The target was a DUF3253 domain-containing protein from Hyphomicrobiales.

Target sequence: MSNPPKLADVILDLCREAGPEKTLDPEQAARAFVAVDGRGSATAWQTYLPPVRDNVVRLALEGKLVIYRKGVPVEDPATFKGVYRFGLPASG

Starting antibody Fv, numbered sequentially along each chain: VH: EVQLVQSGAEVKKPGSSVKVSCKASGGSFSESDLSWVRQAPGQGLEWMGVIAPKFDAADYAQKFQGRVTITADESTSTAYMELSSLRSEDTAVYYCARSMYIDSSVVLAYWGQGTLVTVSS VL: NFMLTQPHSVSESPGKTVTISCTRSSGSIRVDGVQWYQQRPGSAPTTVIYRDDKRPSGVPDRFSGSIDSSSNSASLTISGLKTEDEADYYCQSFSLLKLEDVFGGGTKLTVL

In silico complex, binder last:
């Protein structure tokens, strides 16, 4: 029996669907999660922005994705501030 | 028993609009989403959009953005799909389907009988 | 956005087994789940498999579904083929990127 998808899994699968050449914003991840988690309120996606950030940071620290600010990879995922995007690491 | 009954076939001229209805019975109308899917003659299934009646919120396939409007009326348990600026390639059978969240998947679990819309001069 | 690719047609004799493939072009096929719909001529689709391998009530156990992660594909397998199985079959998944249901191109099954 399959378990419900977790937010981290949705974030990674969203990145894989986009491919290594594209980045995503936190709204895309929040909306994707609401869509698969029982199609909750269309306006509820904003409440998931903090846990999206937490999961993106954790996944970046694990090396599974890269956080970008203004097109440049963030040196320290744990301490950056402001608007961000994220995506798969480059091949290699 | 869930049933979806759609309005009858229509013949339309290019440039006009069509509004297809989908009446739901046998379950709570607002507890699940209603999707619209079309099928041109001899072609496959094409998703058009969805409405969540509980939130009066609709999302549309990028292809139909700006031409399609999906609405719902809870008092009559009826959803509507309106497609504007019709072209001959919009000739298709239009289905409504009940989207249900089952075992962590979105499933088009119940389908209406389909509504043929023919667009011709 | 990703595509779901199915063979255009398959055929097999009554009593035999057929497998219909559904290959996803990008993103993992496992997380979004895969549904399979049967559409007999002149009829609306009906669900034969949901969430990769589950059968709705009333669907015979000769219908089965599976996922192969290495090829990023799903399969619908129909054993003990009957003439009433002659239909079009569609796989479907959900795009996280576009927030849309995506259908495969469909497969016509002929039972000869």
């Amino acid at each position: 029996m399959s378990n419900p998808p977790k937010l981290a899994d949705v974030i990674l699968d969203l990145c894989r669907e986009a491919g290594p050449e594209k980045t995503l914003d936190p709204e895309q991840a929040a909306r994707a999660f609401v869509a698969v988690d029982g199609r909750g309120s269309a306006t509820a996606w904003q409440t998931y922005l903090p846990p999206v950030r937490d999961n993106v940071v954790r996944l970046a620290l694990e090396g599974k994705l890269v956080i970008y600010r203004k097109g440049v990879p963030v040196e320290d995922p744990a301490t950056f501030k402001g608007v961000y995007r994220f995506g798969l690491p480059a091949s290699g | 028993e869930v049933q979806l009954v759609q309005s009858g076939a229509e013949v339309k001229k290019p440039g006009s609009s069509v509004k297809v209805s989908c009446k739901a019975s046998g379950g709570s109308f607002s507890e699940s989403d209603l999707s619209w899917v079309r099928q041109a003659p001899g072609q496959g299934l094409e998703w058009m959009g969805v409405i969540a009646p509980k939130f009066d919120a609709a999302d549309y396939a990028q292809k139909f953005q700006g031409r399609v409007t999906i609405t719902a009326d809870e008092s009559t348990s009826t959803a509507y799909m309106e497609l504007s600026s019709l072209r001959s390639e919009d000739t298709a059978v239009y289905y409504c389907a009940r989207s249900m969240y089952i075992d962590s998947s979105v499933v088009l679990a119940y389908w209406g009988q389909g509504t043929l819309v023919t667009v011709s001069s | 956005n990703f595509m779901l690719t199915q063979p255009h047609s398959v055929s097999e004799s009554p009593g035999k087994t057929v497998t219909i493939s559904c290959t996803r072009s990008s993103g993992s096929i496992r997380v979004d789940g895969v549904q399979w719909y049967q559409q007999r001529p002149g009829s609306a689709p009906t669900t034969v498999i949901y969430r990769d391998d589950k059968r709705p009530s009333g669907v015979p156990d000769r219908f089965s579904g599976s996922i192969d992660s290495s090829s990023n594909s799903a399969s619908l397998t129909i054993s003990g083929l009957k003439t009433e199985d002659e239909a079009d079959y569609y796989c479907q998944s959900f795009s996280l990127l576009k927030l849309e249901d995506v259908f495969g191109g469909g497969t016509k099954l002929t039972v000869l």

All structures and outcomes here came from computation, not from laboratory measurement.

The first candidate, light L97F, sent computed binding sharply down. In CDR-L3, leucine had rested against target L14, E17 and A18 while its backbone hydrogen-bonded to E17. With phenylalanine, the antibody could not be placed reliably on the target. Both side chains are hydrophobic, so leucine's size and branched shape probably mattered. The starting design remained the current lead.

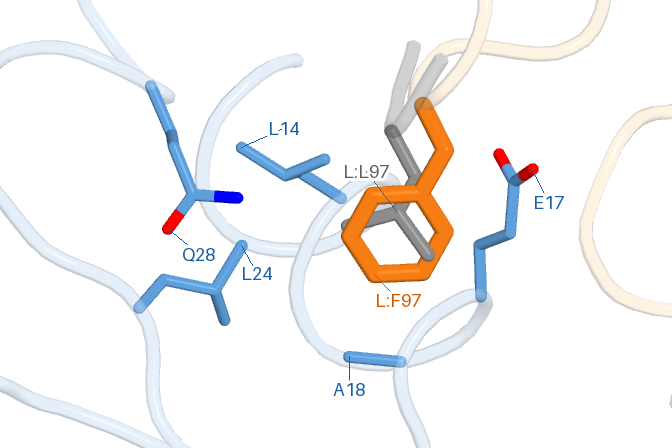
Light L97F is shown with the old side chain gray, the new one orange, and target L14, E17, A18, L24 and Q28 blue. These views use one predicted model apiece and draw its polar contacts as dashes; the discussion ignores those that don't recur across predictions.

Heavy P53V was favored by the calculation. Neither proline nor valine at this CDR-H2 position held a steady contact with the target, but heavy Y101 gained a hydrogen bond to the backbone of target D37. Removing proline's backbone constraint may have let the neighboring loops settle differently. This candidate became the current lead.

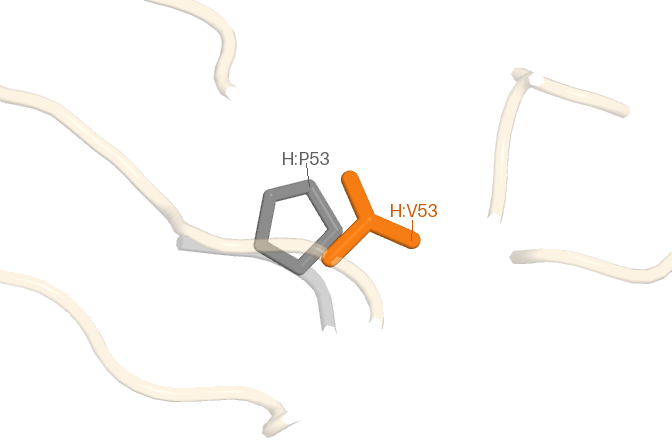
Heavy P53V is shown, with no target residue near enough to draw.

With light L97S, computed binding fell steeply, and the replacement was discarded. Leucine's contacts with target L14, E17 and A18 gave way to a complex with no dependable arrangement. Serine could in principle make the same backbone hydrogen bond, which suggests that the missing nonpolar side chain was the problem.

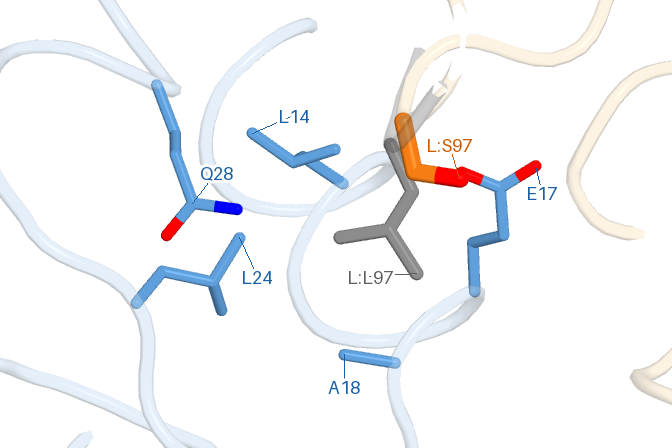
Light L97S appears beside target L14, E17, A18, L24 and Q28.

Light F94E was strongly disfavored and was not kept. This CDR-L3 phenylalanine had lain against target A35, V36 and R39, whereas the glutamate version yielded no trustworthy placement. A negative charge might seem a good partner for R39, but the cost of losing the ring and setting a carboxylate beside alanine and valine probably outweighed any attraction.

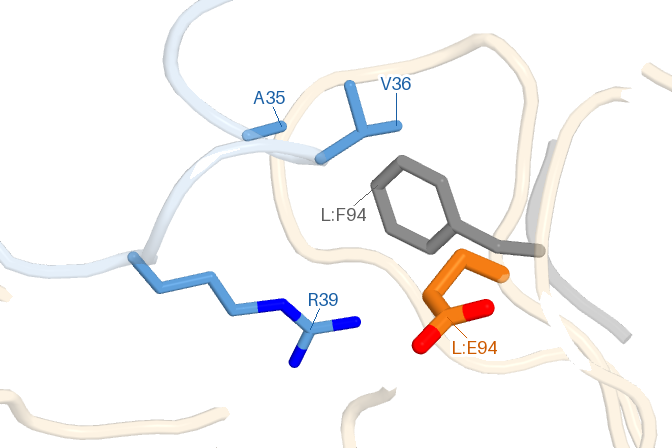
Light F94E is laid onto the earlier design's pose, near target A35, V36 and R39.

Heavy Y101F left computed binding about the same. Without its hydroxyl, this CDR-H3 residue lost its hydrogen bond and packing with target D37 but still touched G38. Elsewhere, the backbone of light S28 gained a hydrogen bond to target D13, and light D101 lost a salt bridge to target R39. Either these changes balanced or none mattered much. The current lead kept its tyrosine.

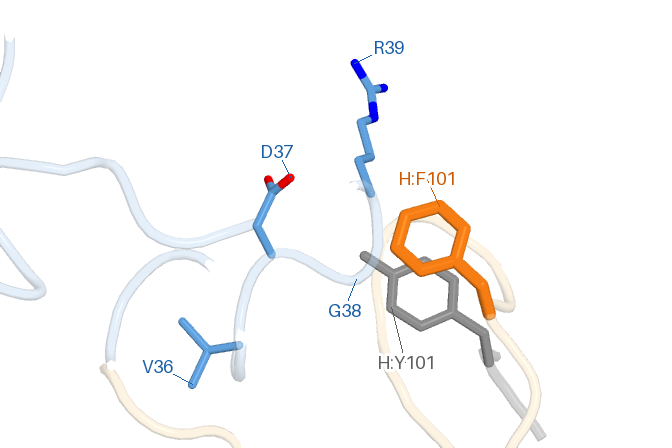
Heavy Y101F is drawn with target V36, D37, G38 and R39.

Light S26K lowered computed binding, so serine stayed. In CDR-L1, serine had only grazed target R16 and E17. Lysine found no lasting contact, and the salt bridge from light D101 to target R39 disappeared. The previous candidate had lost that bridge without a net penalty, so a likelier cause may have been a long, positive side chain fitting poorly near target R16.

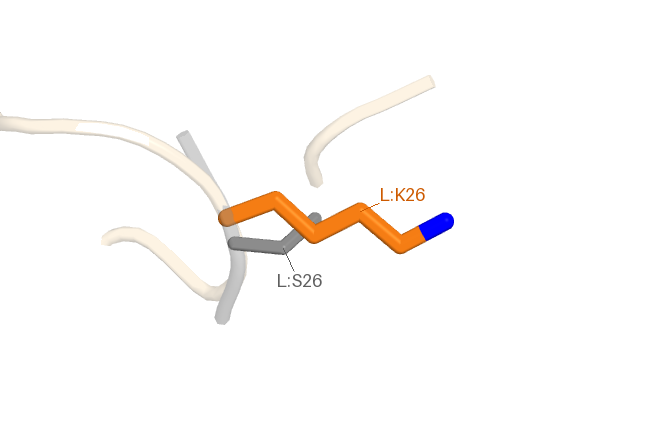
Light S26K is shown with the old binder laid onto the new pose and no target residue within drawing range.

The calculation strongly disfavored light L96N, and the current lead stood. This CDR-L3 leucine had nestled among target V10, D13, L14 and A32, with its backbone hydrogen-bonded to E17. The asparagine version had no convincing binding position. Asparagine is close to leucine in size, so its polar amide was probably the mismatch on this largely nonpolar helical surface.

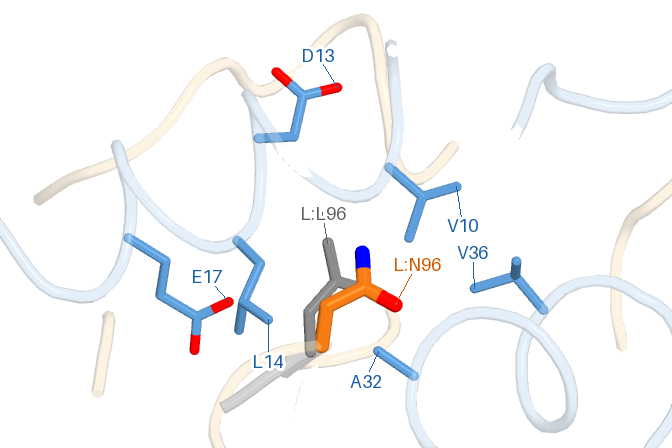
Light L96N is laid onto the earlier design's pose, among target V10, D13, L14, E17, A32 and V36.

Computed binding went down with heavy D33W, which was set aside. The CDR-H1 aspartate had only brushed target R39, while tryptophan pressed against both A35 and R39. The antibody also shifted, and heavy Y101 traded its contacts with target D37 and G38, including the hydrogen bond, for packing on P5 and V36. The bulky ring may have gained local contact at the expense of the wider fit.

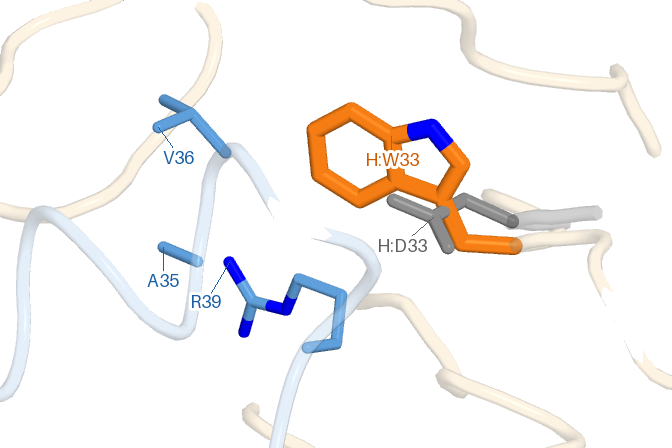
Heavy D33W appears with target A35, V36 and R39, the old binder laid onto the new pose.

Heavy S105R drove computed binding sharply up and joined heavy P53V in the current lead. Neither serine nor arginine at this CDR-H3 position touched the target consistently. Meanwhile, heavy Y101 lost its hydrogen bond and packing with target D37, and light D101 lost its salt bridge to target R39. The contacts did not explain the gain, although they showed that a better-ranked design could do without those interactions.

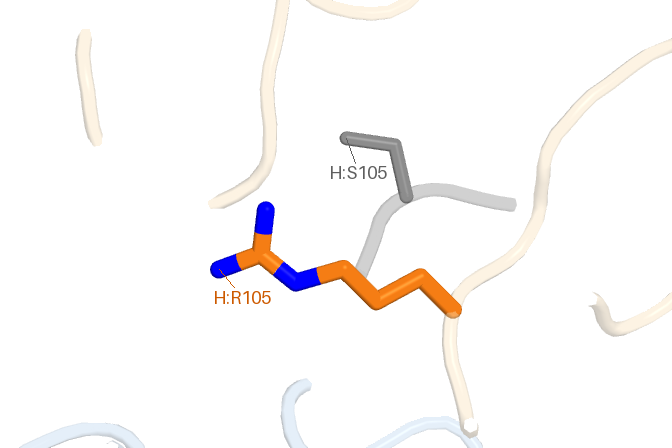
Heavy S105R is shown with the old binder laid onto the new pose and no target residue close enough to include.

Light S26T made little difference to computed binding and was not adopted. In the current lead, serine now hydrogen-bonded to the backbone of target E17, and threonine packed against that residue instead. Taken with the lysine result, this suggested that the position tolerated a small, neutral side chain better than a long, charged one.

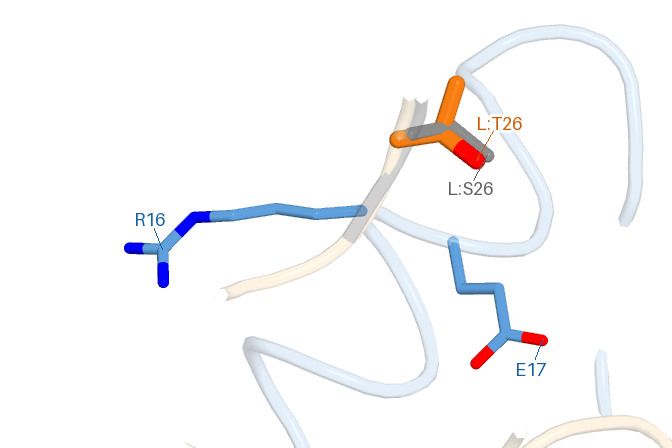
Light S26T is drawn beside target R16 and E17.

With light V31I, computed binding held roughly level. The CDR-L1 valine had made only glancing contact with target D13 and V36, while the larger isoleucine settled against P5, V10 and D13. Heavy Y101, however, lost its contact with target G38, which may have offset the added packing. Valine was retained.

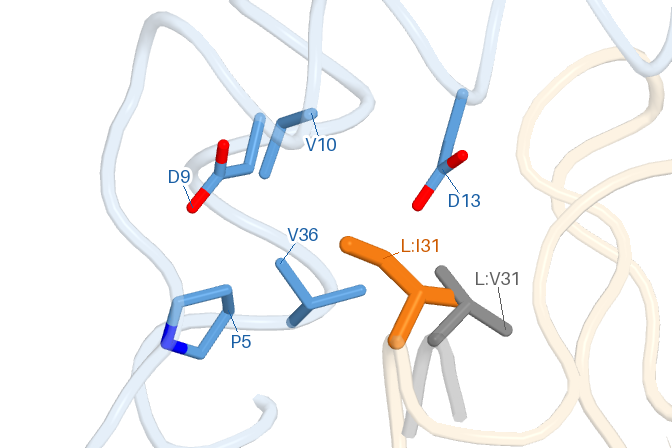
Light V31I appears among target P5, D9, V10, D13 and V36.

Light L97N brought a large drop in computed binding, leaving the current lead unchanged. Leucine had still been lying on target L14, E17 and A18, and with asparagine no reliable complex emerged. An aromatic residue, a small polar one and a similarly sized polar one had now all fared badly here. The position seemed to need both leucine's shape and its hydrophobicity.

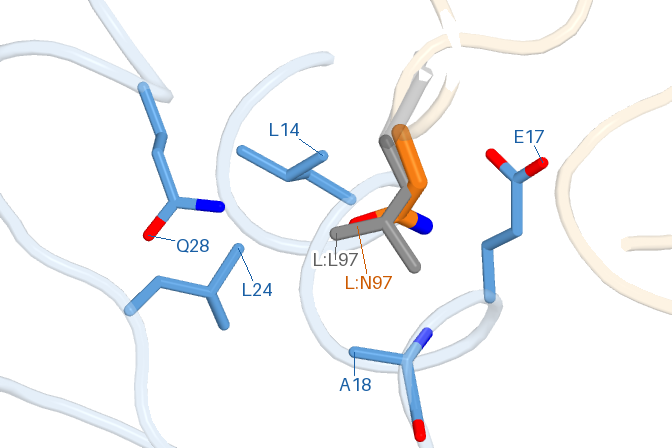
Light L97N is shown with target L14, E17, A18, L24 and Q28.

Light S95G was disfavored by the calculation and dropped. The CDR-L3 serine had hydrogen-bonded to target E17, which glycine scarcely reached. Losing that bond was the simplest explanation, though glycine's flexibility may also have loosened the loop that presented light F94, L96 and L97.

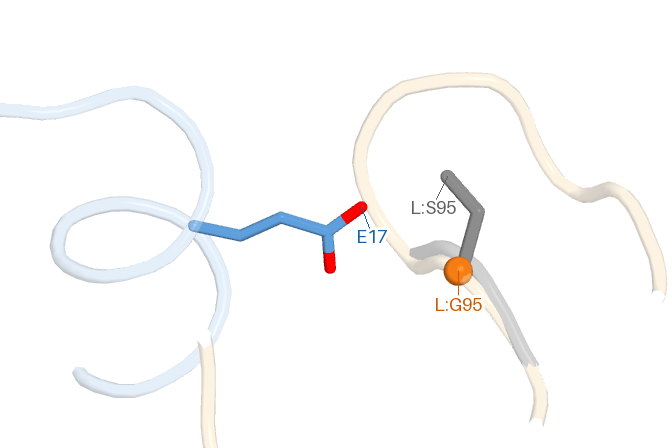
Light S95G is drawn next to target E17.

Heavy D59N reduced computed binding, so aspartate remained. Neither residue at this CDR-H2 position had a persistent target contact to account for the result. Because the replacement removed a negative charge while nearly preserving shape, a longer-range electrostatic effect was one possibility.

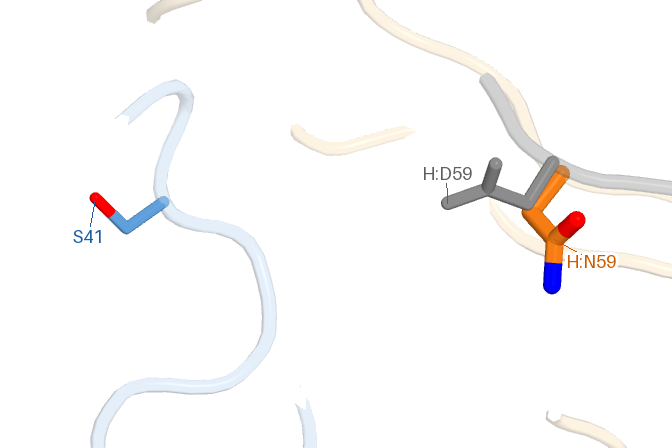
Heavy D59N appears with target S41.

Heavy I102G raised computed binding and was carried into the current lead. The CDR-H3 isoleucine had made no regular target contact, and glycine only skimmed target G38 and R39. The antibody shifted, however, bringing heavy F55 against target T43 and A44, and heavy S104 against target V36. Heavy Y101 left target G38, and light D32 left target V36. A smaller, more flexible residue plausibly let the loop accommodate a better overall fit.

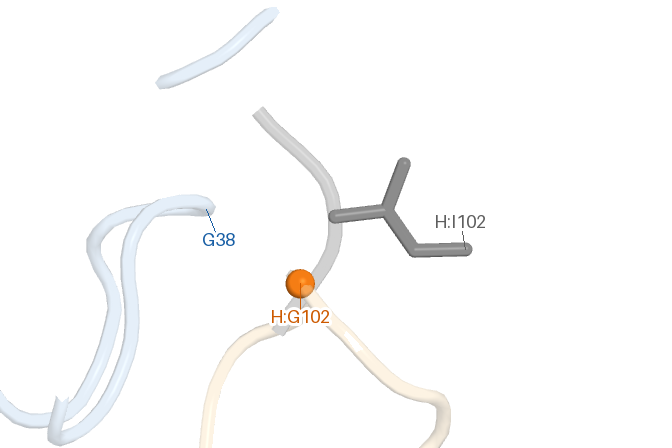
Heavy I102G is shown near target G38, with the old binder laid onto the new pose.

The best design overall carried heavy P53V+I102G+S105R and an unchanged light chain. The calculation favored it by a wide margin over the start, and its interface was predicted with confidence.

Final design: VH: EVQLVQSGAEVKKPGSSVKVSCKASGGSFSESDLSWVRQAPGQGLEWMGVIAVKFDAADYAQKFQGRVTITADESTSTAYMELSSLRSEDTAVYYCARSMYGDSRVVLAYWGQGTLVTVSS VL: NFMLTQPHSVSESPGKTVTISCTRSSGSIRVDGVQWYQQRPGSAPTTVIYRDDKRPSGVPDRFSGSIDSSSNSASLTISGLKTEDEADYYCQSFSLLKLEDVFGGGTKLTVL

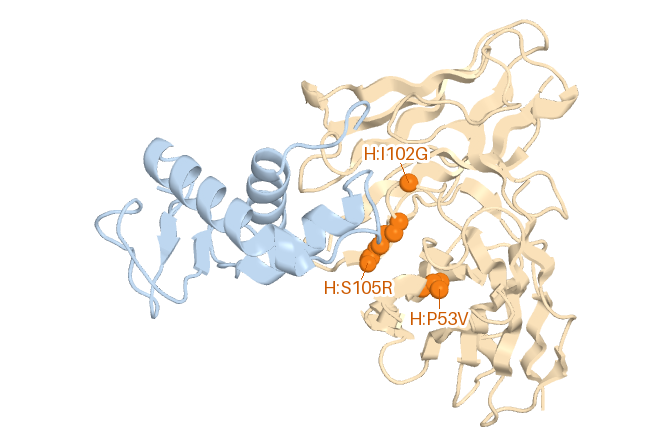
The whole final complex is shown with the target pale blue, the binder pale orange, and the side chains that differ from the start as orange spheres.

Against this target, the predictions favored a hydrophobic CDR-L3 lying on the helices. That meant an aromatic light F94 on target A35 and V36, a leucine at light 96 among target V10, D13, L14 and A32, and another at light 97 on target L14, E17 and A18. Light L99 extended the patch to target R31 and A32, though it was never varied. Target E17 was the polar focus, hydrogen-bonding to light S95 and the backbones of light L96 and L97, and forming a salt bridge with light R24.

On the heavy chain, the predictions favored valine at 53, glycine at 102 and arginine at 105, all positions without steady target contact just before their replacement. They also favored keeping the aspartates at 33 and 59. In the final model, heavy R105 rested on target A35, heavy F55 covered target A42, T43 and A44, heavy D33 hydrogen-bonded to target S41, and heavy D59 formed a salt bridge with target R31.

The calculation disfavored polar or charged replacements in the hydrophobic CDR-L3 patch, aromatic bulk at light 97 or heavy 33, lysine at light 26, and removal of the light S95 hydroxyl or the heavy D59 charge. Conservative replacements at light 26, light 31 and heavy 101 were tolerated but brought no predicted gain.